# A nanobody against a glyoxalase-like domain-containing protein from Actinomycetota

Target sequence: MRFQIAVDAADPHRLADFWAAALGWAVEDHEPAVRAALEAGHADDTDVVTHNGRLAWSAAAAAVLPGSTREDSGRRLLFQAVPEAKAGKNRLHLDLSVGRDRLDAETERLTALGATVLYRVDEPAGFHVTLQDPEGNEFCVQ

Starting nanobody, numbered sequentially along the chain: QVQLQESGGGLVQPGGSLRLSCAASGTTSFGILVGWYRQAPGKERELVASINADGRLRYAESVEGRFTISRDNVKNTLYLQMNSLKPEDTAMYYCRDVFNDSWGQGTQVTVSS

Structure prediction before any mutation:
Amino acid sequence: MRFQIAVDAADPHRLADFWAAALGWAVEDHEPAVRAALEAGHADDTDVVTHNGRLAWSAAAAAVLPGSTREDSGRRLLFQAVPEAKAGKNRLHLDLSVGRDRLDAETERLTALGATVLYRVDEPAGFHVTLQDPEGNEFCVQ
Amino acid sequence: QVQLQESGGGLVQPGGSLRLSCAASGTTSFGILVGWYRQAPGKERELVASINADGRLRYAESVEGRFTISRDNVKNTLYLQMNSLKPEDTAMYYCRDVFNDSWGQGTQVTVSS
Repeated sequence: MRFQIAVDAADPHRLADFWAAALGWAVEDHEPAVRAALEAGHADDTDVVTHNGRLAWSAAAAAVLPGSTREDSGRRLLFQAVPEAKAGKNRLHLDLSVGRDRLDAETERLTALGATVLYRVDEPAGFHVTLQDPEGNEFCVQ
Repeated sequence: QVQLQESGGGLVQPGGSLRLSCAASGTTSFGILVGWYRQAPGKERELVASINADGRLRYAESVEGRFTISRDNVKNTLYLQMNSLKPEDTAMYYCRDVFNDSWGQGTQVTVSS
């Protein structure tokens, strides 16, 4: 069974930019598909935006591991625009494995990208930092 | 894999009604940009109606006021209510998921006097 991770978003492009940079992934290039849809009359100006100099879908964006395909589970984060704001703590979140020696540097890098630190644990039994992405989705670095 | 399955086509007299359904599977993103297209013999496939994530509707001028597109996000299903059918509405009707670049196999609608 294959799967994809989908994330509800207020701004799918902001989140795709953040998560691509955070993971060392790429923003998926939708420009050829958007152009084809516009040319065929399957989309109009209200369905598209220009983001970072490329045509993109107004309501969706994705971050992908370079070289992966839609057949590779867990290699794509799809961000979809929804009108509902986030309420409460997420029950699922990503754990980013960087190692103890890079924890502080990666936390600084992630906050420069737009994450917010909630708290950190640094004990003999374990270490991690809990952060939120730009829309308040919780994740950990360990 | 996204799979789209149309149903509800058939033979109907002019002035009659049909309701088409399109069930989507293999995706949670079916609601981003979806629609109905049709192809009559010897013609190119054309837009009939579409709906996007914001609920914005588009209709071909030839069907406006007679056809209604709707969607049930719980059932992951797209509908086309076709009223006041005319012989020129005769075509193969296709469900289209633009974001996932997927087509259904089509359902035939035939309006004959």

Every structure and outcome here is a computer prediction, and none is a laboratory measurement.

## Step 1: p.Thr28Asn + p.Phe99Met

The binder's Thr28, in CDR1, grazes target Ala6 and Gln80, while Phe99, in CDR3, packs against target Trp57, Ala60 and Leu78. With these replacements, predicted binding gets worse. No reliable pose emerges. Flexible methionine may fill this hydrophobic patch less well than a ring, but either replacement could be responsible.

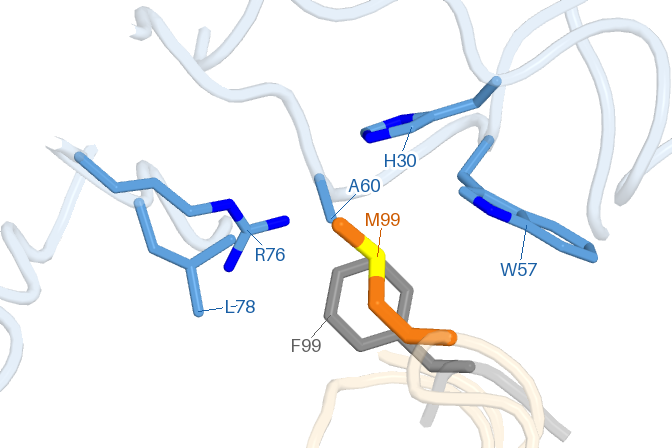
The p.Phe99Met replacement near target Trp57, Ala60 and Leu78, with the old side chain gray, the new one orange and target residues blue. Dashes in these pictures mark polar contacts in a single prediction; the discussion ignores those that don't recur across predictions.

## Step 2: p.Ser29Ala + p.Phe99Ile

The binder's Ser29, in CDR1, lightly touches target Leu78 and Gln80, and Phe99 lies on the Trp57 patch. The pair leaves the nanobody a weaker binder in the prediction. Its placement is uncertain. Both Phe99 variants lose the ring, suggesting that hydrophobicity alone is not enough, though neither isolates this position.

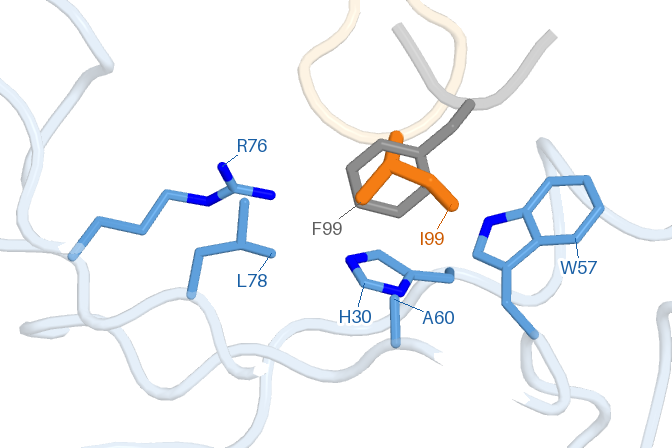
The p.Phe99Ile replacement beside target Trp57, Ala60 and Leu78.

## Step 3: p.Ile32Val

Ile32, in the binder's CDR1, rests against target Ala60 and Gln80. The replacement lowers predicted affinity, and no dependable pose remains. Valine is just one carbon smaller, so the packing here probably needs isoleucine's full reach.

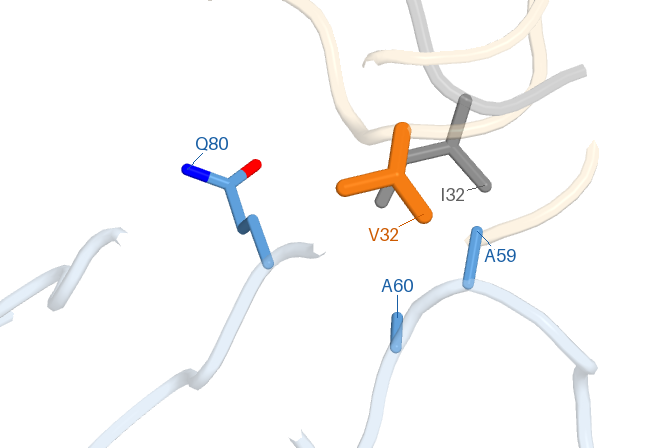
The p.Ile32Val replacement near target Ala59, Ala60 and Gln80.

## Step 4: p.Arg96Lys

The binder's Arg96, in CDR3, only brushes target His42. The variant should bind about as well as the current lead, still the starting design. Lys96 packs on His42 and hydrogen-bonds to it, and binder Arg58, in CDR2, gains a salt bridge to target Asp47. These contacts bring no clear benefit, and lysine is not kept.

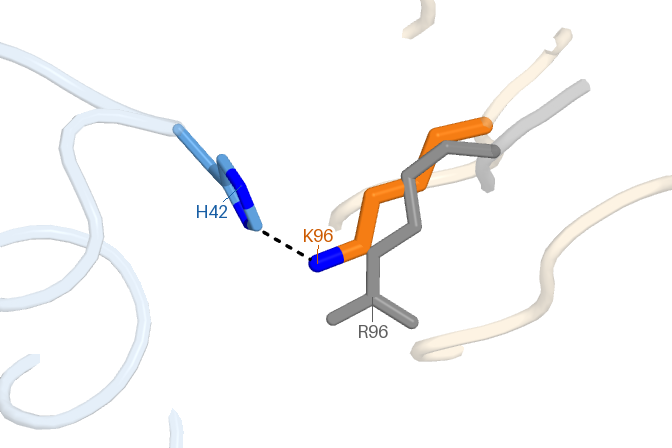
The p.Arg96Lys replacement beside target His42.

## Step 5: p.Leu33Phe + p.Arg96Ser

The binder's Leu33, in CDR1, packs against target Ala43 and Asp47, and Arg96 skims His42. With both replacements in place, the binder is predicted to underperform the current lead. It finds no convincing pose. A bulky ring may fit poorly beside aspartate, or serine may be too short to reach His42.

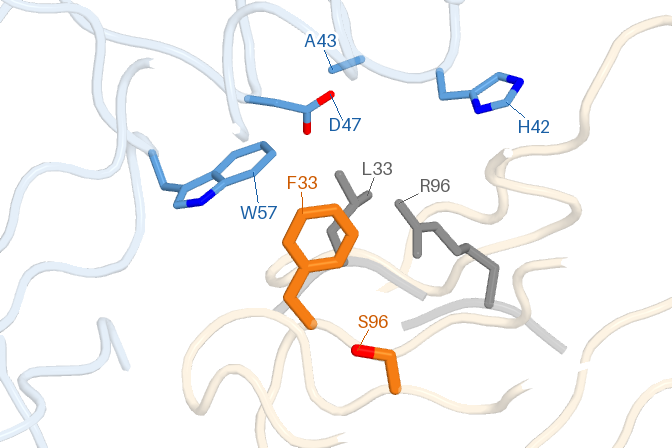
The p.Leu33Phe + p.Arg96Ser replacements near target His42, Ala43 and Asp47.

## Step 6: p.Thr28Leu

The binder's Thr28 makes only glancing contact with target Ala6 and Gln80. With leucine here, modelled binding gets worse, and the pose becomes unreliable. Such faint contacts do not explain the loss, which might arise from a change in the shape of CDR1.

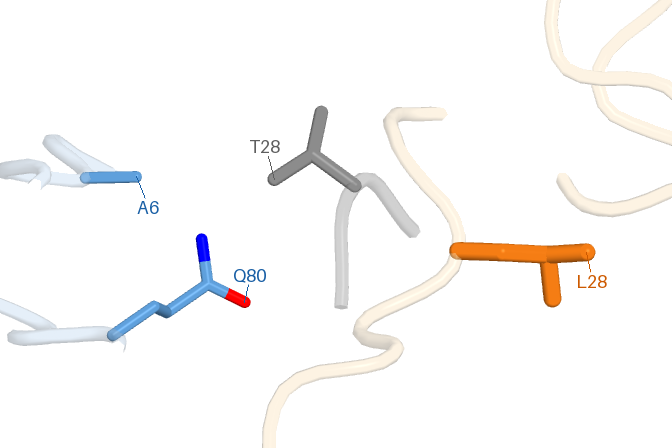
The p.Thr28Leu replacement near target Ala6 and Gln80.

## Step 7: p.Leu33Arg

The binder's Leu33 presents an uncharged side chain to target Ala43 and Asp47. The replacement makes the nanobody a stronger predicted binder and becomes the current lead.

Arg33 forms salt bridges with target Asp44 and Asp47, hydrogen-bonds to Thr46 and packs on Asp47. Elsewhere, binder Asn52 gains a hydrogen bond to target Thr46 and binder Ser29 a backbone hydrogen bond to target Gln80, while binder Arg58 stops packing on Asp44. Charge pairing is the likely source of the gain, since arginine's broad, positive tip can engage neighboring carboxylates as leucine cannot.

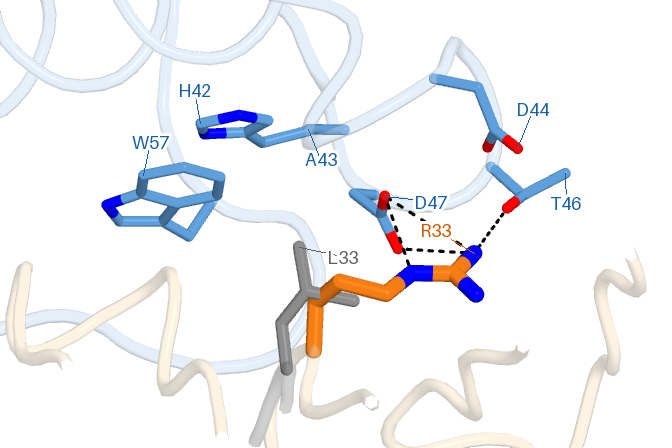
The p.Leu33Arg replacement among target Asp44, Thr46 and Asp47.

## Step 8: p.Arg33Tyr

The binder's Arg33 now ties together target Asp44, Thr46 and Asp47. Tyrosine lowers predicted affinity sharply, leaving no trustworthy pose. Its hydroxyl can donate a hydrogen bond, but that is probably a poor substitute for a positive charge.

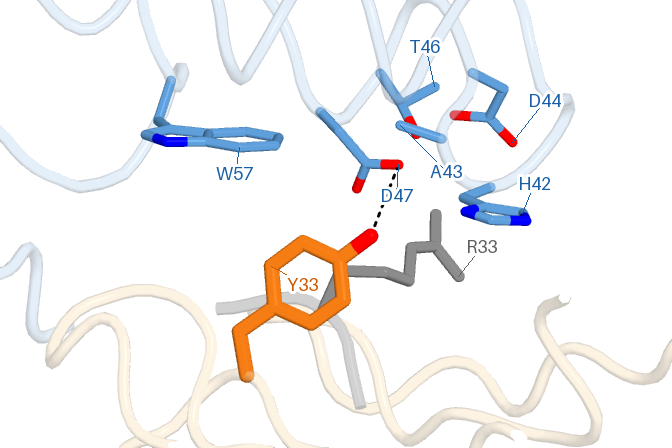
The p.Arg33Tyr replacement near target Asp44, Thr46 and Asp47.

## Step 9: p.Ser29Tyr + p.Arg33Glu

The binder's Ser29 has a backbone hydrogen bond to target Gln80, and Arg33 bridges the target's aspartates. This variant should bind far less tightly than the current lead. No credible pose is found. Repulsion between glutamate and the aspartates is a plausible cause, and the effect of Tyr29 cannot be separated from it.

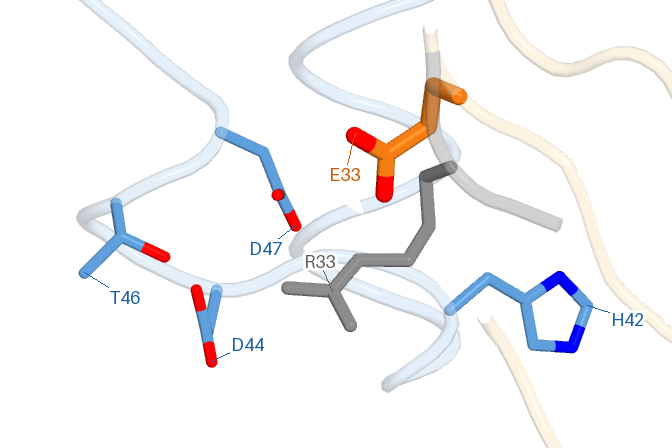
The p.Arg33Glu replacement near target Asp44, Thr46 and Asp47.

## Step 10: p.Thr28Val + p.Arg33Tyr

In the current lead, Thr28 makes a backbone hydrogen bond to target Gln80, and Arg33 pairs with Asp44 and Asp47. With both replaced, the binder is predicted to fall far short of that lead.

The pose shifts: Tyr33 packs on target Trp57, and Val28 has no lasting contact. Binder Arg56 takes up target Asp44 and Thr46, and framework Leu47 meets target His42, but binder Ser29, Ile32 and Asn52 lose contacts. As in step 8, the missing charge at position 33 is the likely problem.

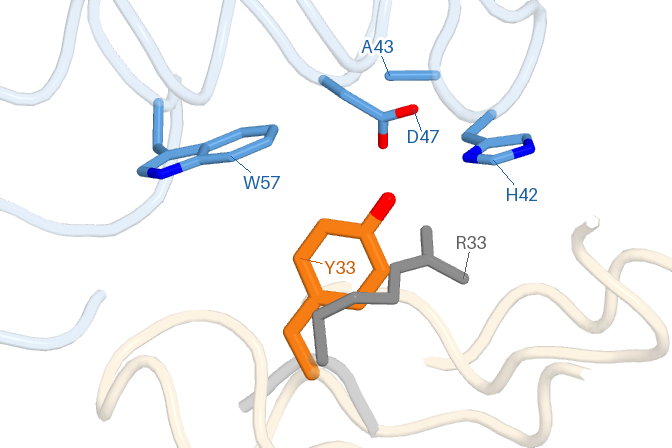
The p.Arg33Tyr replacement near target Asp47 and Trp57, with the old binder laid onto the new pose.

## Step 11: p.Ile32Glu + p.Val98Thr

The binder's Ile32 packs on target Ala59 and Ala60, and Val98, in CDR3, on His42 and Trp57. Computed binding gets much worse, with no well-defined pose. Both replacements put polar groups into nonpolar contacts, where shedding water is probably costly, but their shares of the loss are unknown.

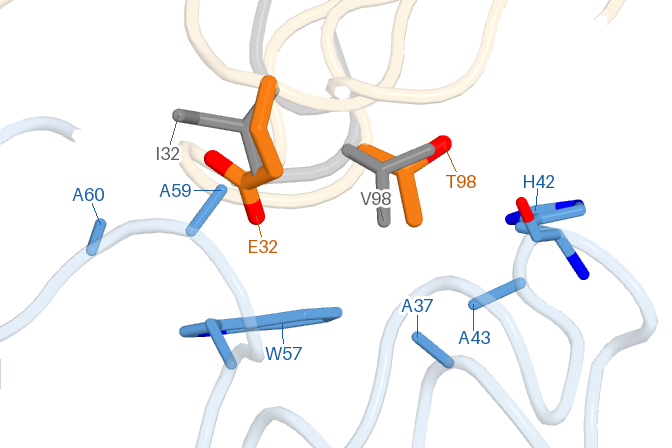
The p.Ile32Glu + p.Val98Thr replacements near target His42, Trp57, Ala59 and Ala60, with the variant laid onto the earlier pose.

## Step 12: p.Arg96Ile

In the current lead, Arg96 hydrogen-bonds to target His42. Isoleucine leaves the nanobody about equally good in the prediction and is not carried forward. Ile96 packs on His42, binder Ile32 reaches target Trp57, and framework Tyr37 hydrogen-bonds to the backbone of target Gly41, while binder Ser29 loses its bond to Gln80. Position 96 apparently needs no positive charge.

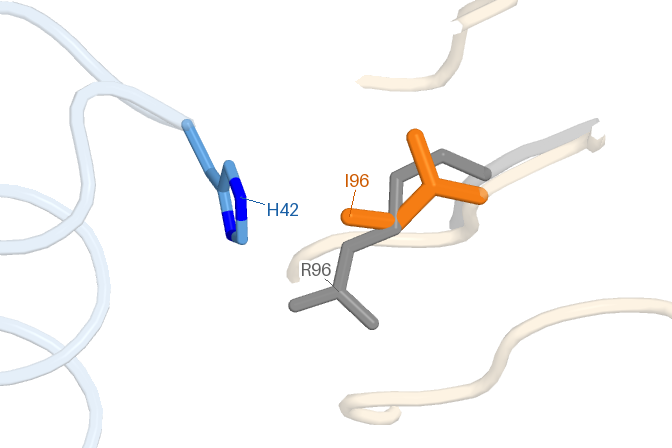
The p.Arg96Ile replacement beside target His42.

## Step 13: p.Asn52Asp + p.Arg96Ala

The binder's Asn52, in CDR2, hydrogen-bonds to target Thr46 and Asp47, and Arg96 to His42. Together the replacements greatly lower predicted affinity, and the pose is left in doubt. Aspartate swaps a hydrogen-bond donor for a negative charge beside Asp47, which is probably unfavorable. Alanine's short reach may also contribute.

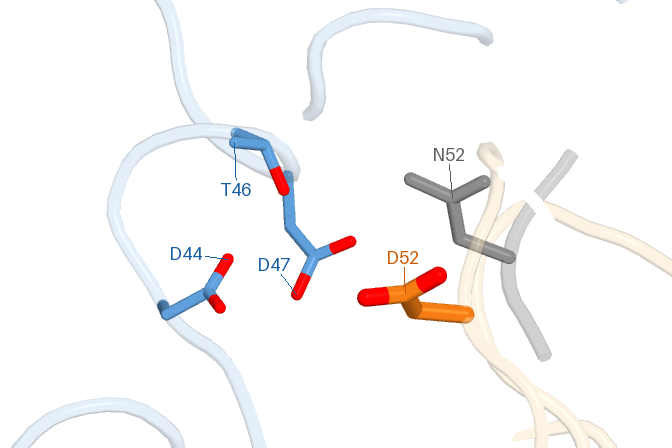
The p.Asn52Asp replacement near target Asp44, Thr46 and Asp47.

## Step 14: p.Arg96Tyr

The binder's Arg96 meets target His42 through a hydrogen bond. The tyrosine variant should bind more tightly than the current lead, and it takes that place.

Tyr96 packs on His42, binder Tyr37 hydrogen-bonds to the same histidine, and binder Ile32 gains packing on target Asp47 and Trp57. Binder Ser29 loses its bond to Gln80. Lysine and isoleucine also pack on His42 without a clear gain, so the advantage may lie in setting a flat ring against the imidazole.

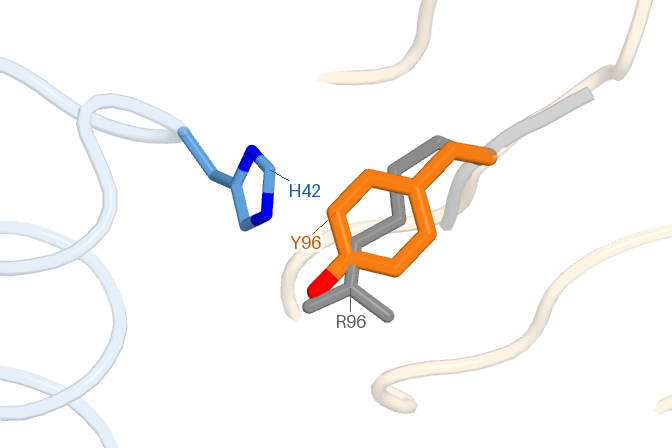
The p.Arg96Tyr replacement beside target His42.

## Step 15: p.Thr28Ser + p.Ser29Tyr

The binder's Thr28 now hydrogen-bonds to target Gln80, which Ser29 scarcely touches. With both replacements in place, the binder is predicted to outperform the current lead, and both are kept.

Ser28 makes no steady contact, but Tyr29 packs on target Ala60 and Gln80 and hydrogen-bonds to the backbone of Ala59. Binder Tyr96 takes over from Tyr37 in hydrogen-bonding to His42, and binder Phe99 loses a contact with target His30. Tyrosine's longer reach plausibly explains the gain, although no variant isolates it. Its presence here also points to Glu33 as the liability in step 9.

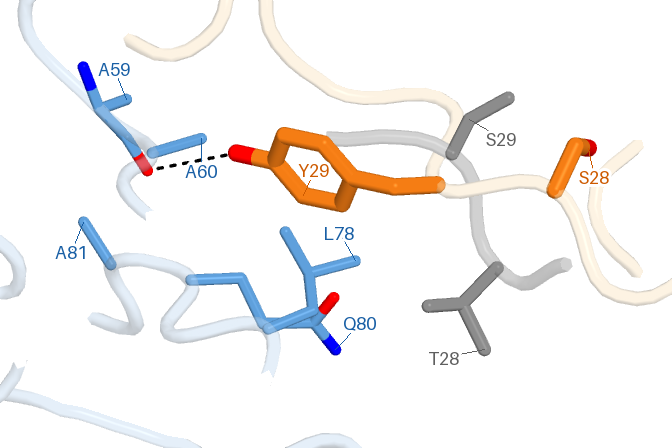
The p.Thr28Ser + p.Ser29Tyr replacements near target Ala59, Ala60 and Gln80.

## Step 16: p.Arg56His + p.Tyr96Phe

The binder's Arg56, in CDR2, packs on target Thr46, and Tyr96 both packs on His42 and hydrogen-bonds to it. Predicted binding stays about where it was, and neither replacement is kept.

His56 and Phe96 preserve the packing. Binder Ile32 gains contact with target Ala60, and binder Asn52 a hydrogen bond to the backbone of target Thr46. The ring at position 96 seems to matter more than its hydroxyl, unless His56 masks a loss.

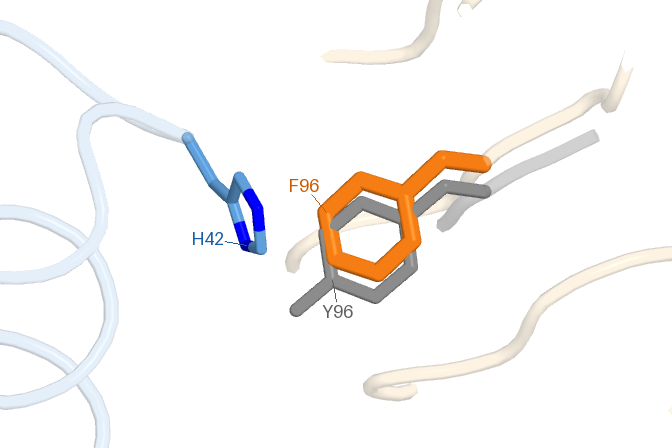
The p.Tyr96Phe replacement beside target His42.

## What the target asks of a binder

The best design is that of step 15, p.Thr28Ser + p.Ser29Tyr + p.Leu33Arg + p.Arg96Tyr. It is predicted to bind far better than the starting nanobody, with moderate confidence in its interface.

Final sequence: QVQLQESGGGLVQPGGSLRLSCAASGTSYFGIRVGWYRQAPGKERELVASINADGRLRYAESVEGRFTISRDNVKNTLYLQMNSLKPEDTAMYYCYDVFNDSWGQGTQVTVSS

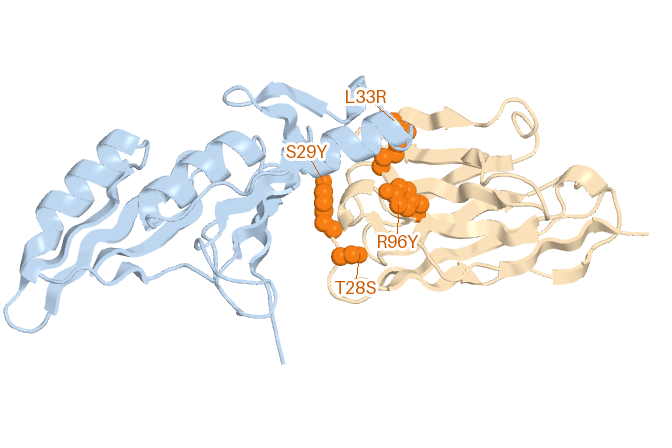
The final complex, with the target pale blue, the binder pale orange and the side chains that differ from the start as orange spheres.

Around the target's Asp44, Thr46 and Asp47, the predictions favor positive charge and hydrogen-bond donors. Binder Arg33 is central, supported by Asn52 and by the salt bridge from Arg58 to Asp44. At target His42 they favor an aromatic ring at binder position 96, alongside Tyr37 and Val98. Across target Trp57, Ala59, Ala60 and Leu78, they favor keeping the nonpolar Ile32, Val98 and Phe99, with Tyr29 extending the contact to Gln80.

The predictions argue against tyrosine at binder position 33, leucine at 28 and shortening Ile32. Less certainly, because these replacements come only in pairs, they also disfavor acidic residues at 33 or 52, polar ones at 32 or 98, very small ones at 96, and loss of the ring at 99.